# Shaping a minibinder for a DUF2591 protein

A methionine stands out at this site, its flexible, greasy side chain set in a loop among serines, a valine and a glutamate. The target is a DUF2591 domain-containing protein from Pseudomonadota, and the binder is a helical, 91-residue miniprotein. All structures and binding effects here are predictions, with nothing measured.

Target sequence: MTRMIEVKVAELSGRALDWAVDAVVSGRPLEVRHHKSGNGEWAFFHEDIPYQQGPAPYSTDWAKGGPLIQKYRISVTGPGHSLGFWSAHMLGSEVMSSCQGLNALQAACRRLVYERLGDTVSVPAELVGGGV

Starting binder: SEKLFKLAQKFKEKAQKRAKKALKKFDFSDDDESARKLIRKIRKMFRKILAKFFKKFKFSPEEREVVREFSKLMMREVVAYIREKRRKARQ

Here is the predicted structure of the unmutated complex.
């Protein structure tokens, strides 16, 4: 069984963020399982369909993340200063909040996850640390 | 920088909590002057929180500008939120 940890959406990044975005857009989270005969590697499943390479790279690949901005009407604002942050918000939401990121996709993905899953999300521990 | 990002998030959490508290009490179908007073009240809250934040934490001049920019963006978000909520309430 995959260990889950609770993470603040505002701090979500990398594959953990992509996993959470996939759960939102697909309507069901990918299951993470360790491969029994493997070298401790984990694999992703939807309804027992094996060998997905993991969630799409929504937060790092414009081809995957960009369409979400339009689909969910996410407003994105870039910083005026090079040390500043990107921000994302949703005008039509009942929730007044924004999310920040190092770039437009990260901010937008965090805001989408926040809209549907709230301030925190449980993510597979394997996706949060250890460089995987 | 991660330090600046984390501190900006702390500012956001405090400012947002105060704004949400004020918004919870507000009747969005009220007149335009009442809405303008609410906006002025929240803007004043943000200025006070920001001033306390700059006293509590060390920031370079550039970092201060980033946090000021962020505070202004948050305030624009609040105004947009109030406008949309009022548009829906007056339908």
């Amino acid at each position: 069984m995959t260990r889950m940890i609770e993470v603040k959406v505002a701090e979500l990044s990398g594959r953990a963020l992509d996993w959470a975005v996939d759960a939102v857009v697909s309507g069901r989270p990918l299951e993470v399982r360790h491969h029994k005969s493997g070298n401790g590697e984990w694999a992703f499943f939807h309804e027992d369909i094996p060998y997905q390479q993991g969630p799409a790279p929504y937060s790092t690949d414009w081809a995957k993340g960009g369409p979400l901005i339009q689909k969910y009407r996410i407003s994105v604002t870039g910083p005026g200063h090079s040390l500043g942050f990107w921000s994302a918000h949703m005008l039509g939401s009942e929730v007044m909040s924004s999310c920040q990121g190092l770039n437009a996709l990260q901010a937008a993905c965090r805001r989408l996850v926040y809209e549907r899953l709230g301030d925190t999300v449980s993510v597979p521990a394997e996706l949060v640390g250890g460089g995987v | 920088s991660e330090k600046l990002f984390k501190l900006a998030q702390k500012f956001k959490e405090k400012a947002q909590k105060r704004a949400k508290k004020a918004l919870k009490k507000f009747d969005f179908s009220d007149d335009d002057e009442s809405a303008r007073k609410l906006i002025r009240k929240i803007r004043k809250m943000f200025r006070k929180i920001l001033a306390k934040f700059f006293k509590k934490f060390k920031f370079s001049p550039e970092e201060r500008e980033v946090v000021r920019e962020f505070s202004k963006l948050m305030m624009r978000e609040v105004v947009a939120y109030i406008r949309e909520k009022r548009r829906k309430a007056r339908q």

The binder's first and third helices face that methionine, Met96, along with the target's Phe85, Gln100 and Gly80 loop. Each mutant carries swaps in the binder and is compared with the parent, the best design so far.

## K20R and V67F

This mutant ranks better and becomes the parent. Binder Lys20 lies against target Met96, whereas arginine only grazes Glu94, Val95 and Tyr114. Binder position 67 makes no lasting target contact as either residue. Binder Glu13 gains a salt bridge to target Lys8, but neither swap clearly explains the improvement.

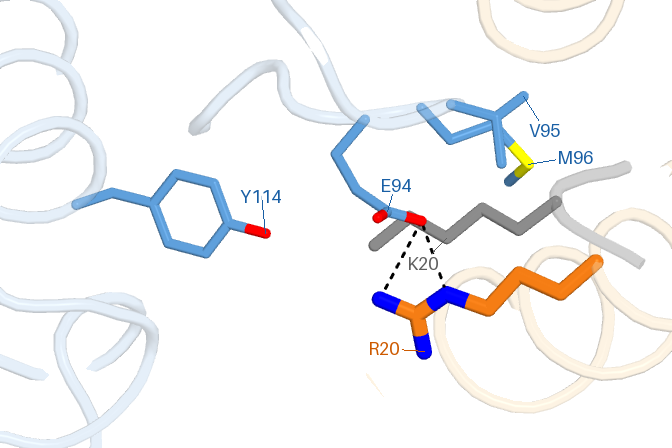
K20R near target Glu94, Val95, Met96 and Tyr114, with the old side chain gray, the new one orange and the target blue. These views use one predicted model apiece and draw its polar contacts as dashes; the text goes by what most predictions agree on, which may be fewer bonds.

## K12L and E69Y

The pair scores far below the parent. Binder Lys12 donates hydrogen bonds to target Ser98 and Gln100, which leucine cannot do. Tyr69 stays against target Gly80 but trades glutamate's backbone bonds to Gly80 and His81 for one to Gly78. Lost polar bonds may be the cost.

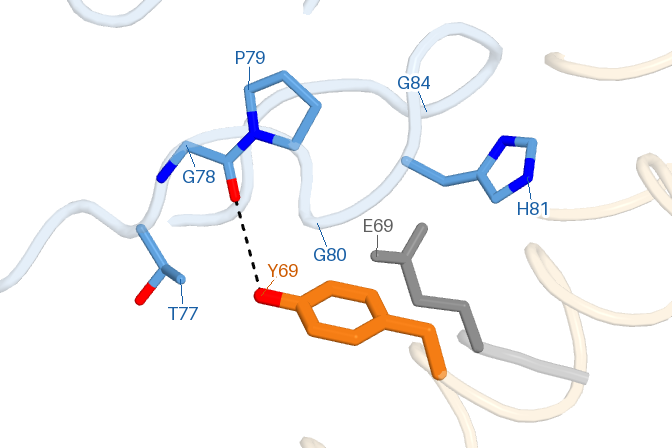
E69Y beside target Gly78, Gly80 and His81.

## R20L and L73A

These swaps rank far worse. Binder Arg20 and Leu73 touch the target only lightly in the parent, Leu73 at Ser87. The model cannot place the mutant reliably, so there are no new contacts to interpret.

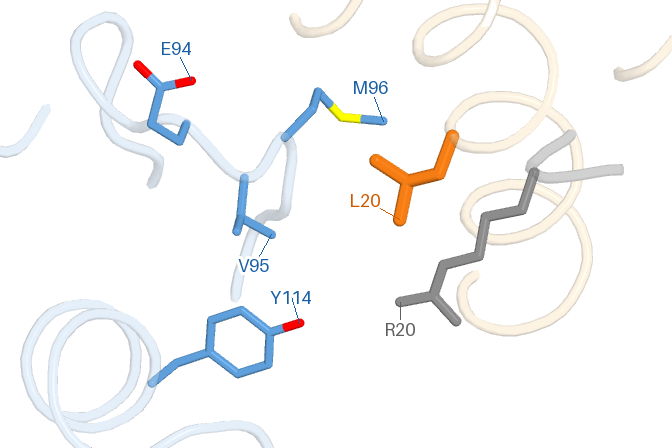
R20L with target Glu94, Val95, Met96 and Tyr114.

## A15P and F46M

The mutant comes out behind in the prediction. Binder Ala15 brushes target Met96 and Phe46, on the second helix, rests against it; neither replacement keeps a stable contact. Proline also lacks the amide hydrogen a helix needs and may distort the first helix.

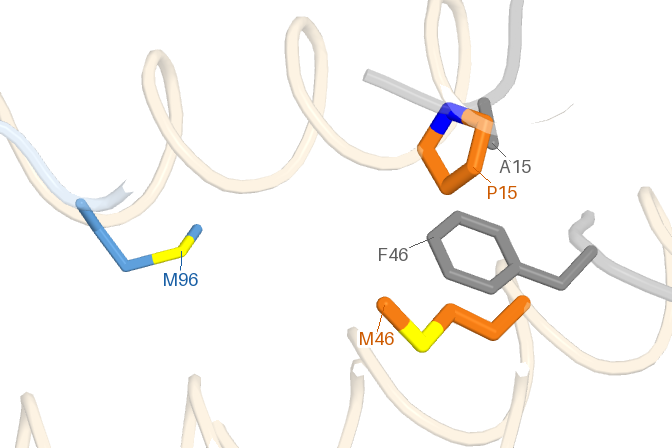
F46M and A15P around target Met96.

## Q9M and F70Y

By the model, this mutant is less likely to bind. Binder Met9 touches target Gln100 but cannot reproduce glutamine's hydrogen bond. Binder position 70, given a hydroxyl, moves from target Gln100 to Phe85. Both swaps loosen ties to Gln100, a possible reason for the decline.

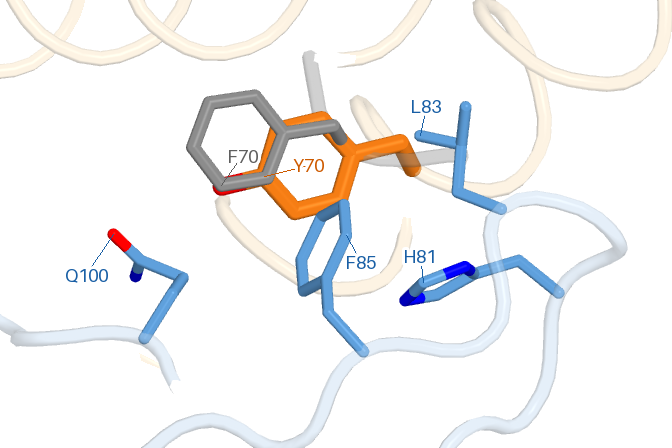
F70Y near target Phe85 and Gln100.

## L23V and L73Y

This combination ranks far worse. Binder position 23 leaves target Val95 and just reaches Met96. Tyr73, much bulkier than leucine, meets target Thr77, Gly80 and His81 and bonds to the Gly78 backbone. The binder shifts and its Leu4 loses target Phe85, suggesting that the ring fits only at a cost elsewhere.

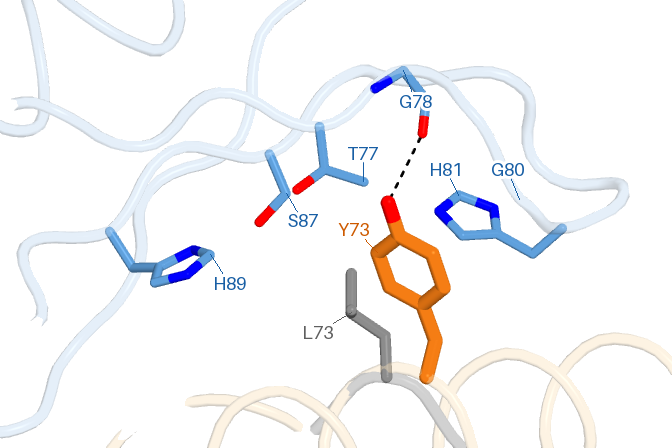
L73Y with target Thr77, Gly78, Gly80 and His81.

## L23V and Y81D

The mutant comes out ahead in the prediction, and both swaps are kept. The binder settles differently, with Val23 against target Met96. Binder Tyr81 lies along target Glu94 and Val95; the short aspartate instead touches Met96 and hydrogen-bonds to His89. Since L23V also appears in the previous mutant, this polar pairing is the likelier source of the gain.

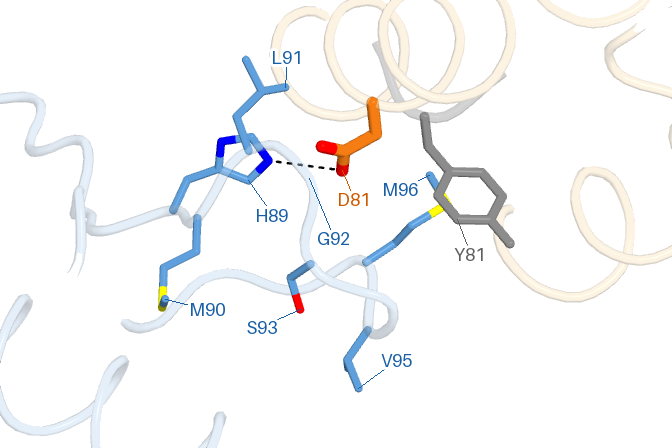
Y81D near target His89, Val95 and Met96.

## E84Y and K85R

Scoring above the parent, this mutant takes its place. Binder Glu84 touches target Leu91, while tyrosine covers both Leu91 and Gly92. Binder position 85 moves from target Met96 to Gly92. Glycine leaves the backbone exposed, which may suit a flat ring or guanidinium group, though the credit cannot be divided.

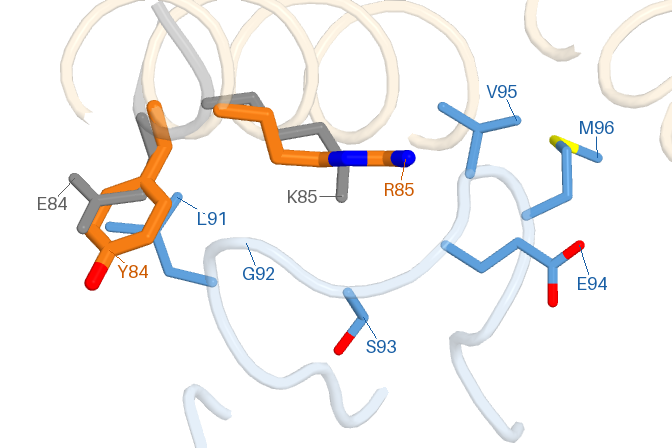
K85R and E84Y beside target Leu91, Gly92 and Met96.

## F5L and D81F

These swaps rank worse. Binder Leu5 keeps phenylalanine's contacts with target Phe85, Gln100 and Gly101 and adds Leu102. Binder Phe81 rests on target Met96 but gives up aspartate's hydrogen bonds to His89 and the Gly92 and Ser93 backbone, the more probable cause.

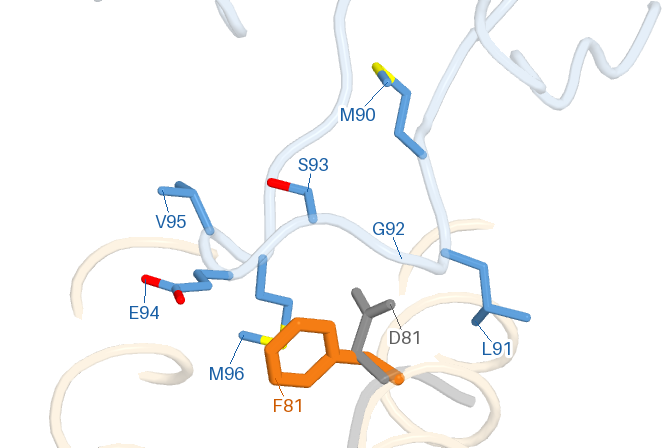
D81F near target Gly92, Ser93 and Met96.

## F46L and E69N

The prediction is about level, so the parent stays. Binder Leu46 contacts target Met96 as phenylalanine does. Asn69 loses glutamate's bond to the target Gly80 backbone and merely skims the loop, so that bond appears dispensable.

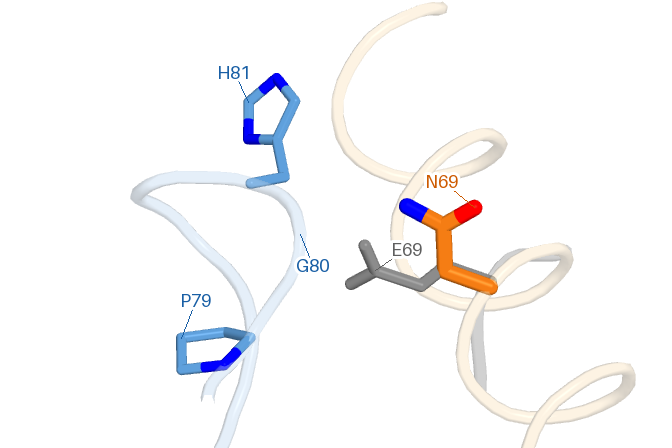
E69N beside target Pro79, Gly80 and His81.

## E65D and R85E

This mutant ranks about the same and is not kept. Binder Asp65, though shorter, still meets target His81. Glu85 only brushes target Gly92 and Ser93, where arginine lies against Gly92. The tolerated charge reversal suggests that position 85 contributes little.

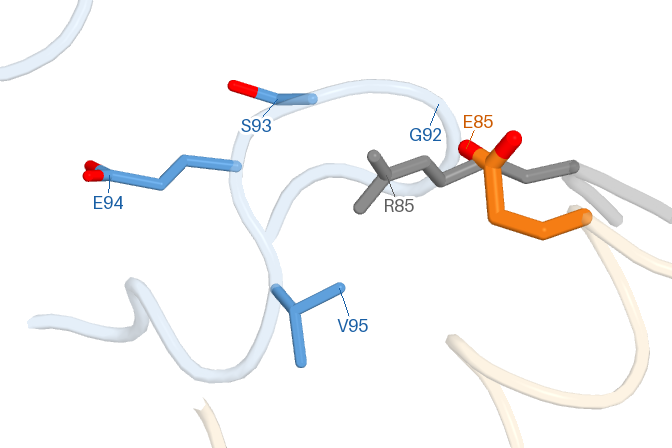
R85E near target Gly92 and Ser93.

## V23T and E69D

Again the score hardly moves, and the parent stands. The more polar binder Thr23 makes lighter contact with target Val95 than valine does. Asp69 preserves the bond to the target Gly80 backbone, so a shorter acid seems adequate.

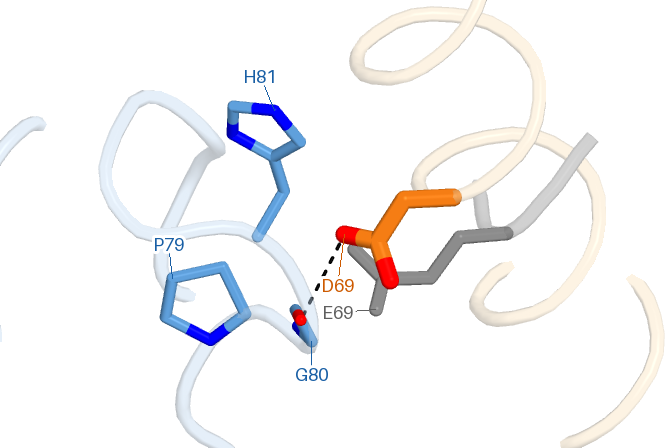
V23T's companion swap, E69D, beside target Pro79, Gly80 and His81.

## F5Q and E69Q

The mutant falls far behind in the prediction. Binder Gln5 retains target Phe85 but loses Gln100 and Gly101. Gln69 moves its backbone bond from target Gly80 to His81. Because position 69 tolerates uncharged asparagine, the loss of a hydrophobic side chain at position 5 is the stronger suspect.

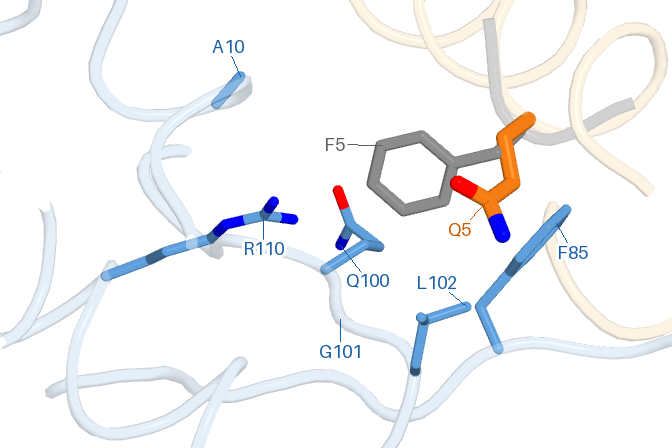
F5Q with target Phe85, Gln100 and Gly101.

## R20Y and F70Y

This pair scores far below the parent. By now binder Arg20 forms a salt bridge with target Glu94 and hydrogen bonds to Ser97, Tyr114 and the loop backbone; tyrosine simply leans on Met96. Binder Tyr70 again leaves target Gln100, for Leu83 and Phe85. The whole binder shifts, and either ring could be responsible.

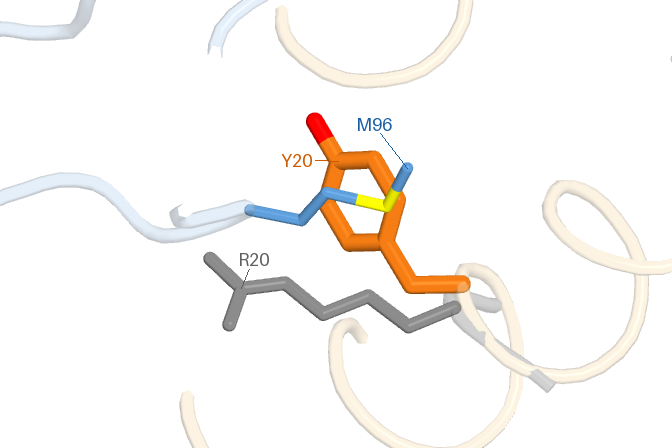
R20Y near target Met96, with the old binder overlaid on the new pose.

## F5L and Q9W

The ranking is essentially unchanged, and the parent remains. Binder Leu5 again preserves phenylalanine's contacts. Trp9 spreads over target Ala10, Cys99 and Gln100, replacing glutamine's bond to the Gln100 side chain with one to its backbone. Unlike methionine, tryptophan can donate a hydrogen bond, which may explain why it is tolerated.

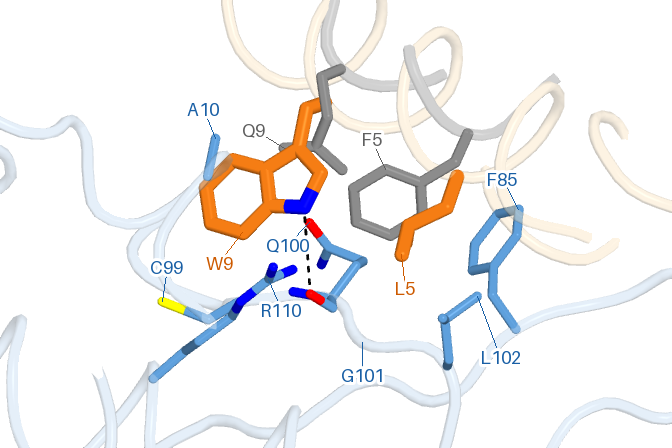
F5L and Q9W near target Ala10, Phe85, Cys99 and Gln100.

## R20I and E77N

By the model, this mutant is about as likely to bind, and it is set aside. Binder Ile20 exchanges arginine's polar network for contact with target Met96. Binder Asn77 stays against target His89 but loses glutamate's bond to Ser98. Arginine's bonds therefore seem less essential than they look.

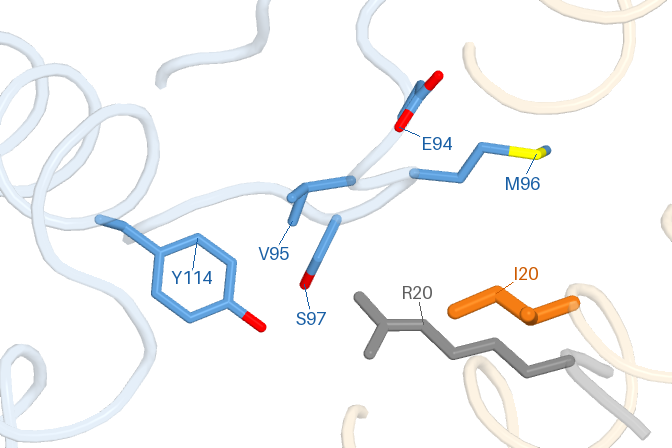
R20I with target Glu94, Met96, Ser97 and Tyr114.

## E69R and R85K

The mutant ranks far worse. Binder Arg69 still bonds to the target Gly80 backbone but no longer sits snugly on Pro79 and Gly80. Lys85 moves from target Gly92 to Val95, and binder Asp81 loses contact with Gly92. As position 85 tolerates even glutamate, the long, positive side chain at 69 is the likelier problem.

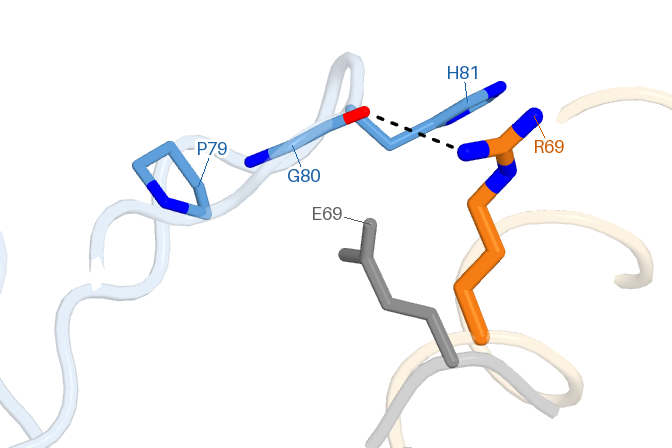
E69R beside target Pro79, Gly80 and His81.

## The resulting design

The best design carries K20R, V67F, L23V, Y81D, E84Y and K85R. It ranks far better than the start, with a confidently predicted interface.

Final binder: SEKLFKLAQKFKEKAQKRARKAVKKFDFSDDDESARKLIRKIRKMFRKILAKFFKKFKFSPEEREVFREFSKLMMREVVADIRYRRRKARQ

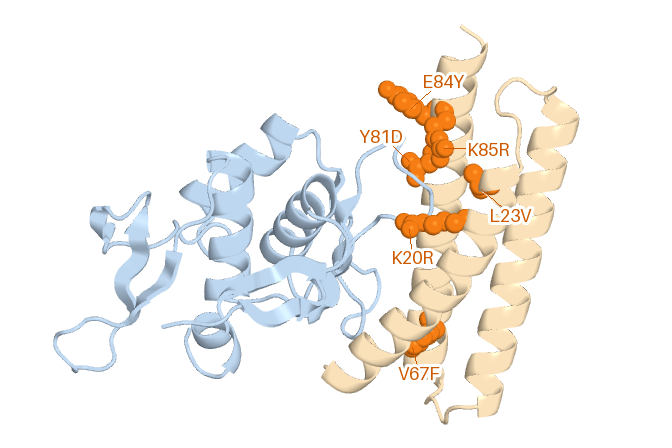
The final complex, with the target pale blue, the binder pale orange and the changed side chains as orange spheres.

## What the target wants

Because every mutant pairs two swaps, these preferences are inferences. The predictions favor hydrophobic cover for target Met96, supplied by binder Met74, Val78 and phenylalanine or leucine at 46. At target Phe85 and Gln100, they favor phenylalanine or leucine at binder position 5, phenylalanine at 70, and hydrogen-bond donors at 9 and 12.

Binder Asp81 suits target His89 and the adjoining loop backbone, with Tyr84 over Leu91 and Gly92. Binder position 69 does best with an acid or asparagine beside the target's Gly80 loop, while position 20 accepts arginine or isoleucine and 85 accepts either charge.

The predictions disfavor binder designs with proline at 15, glutamine at 5, leucine at 12, leucine or tyrosine at 20, tyrosine at 70 or phenylalanine at 81. The same holds for tyrosine, glutamine or arginine at 69, and for shrinking Leu73 to alanine or enlarging it to tyrosine.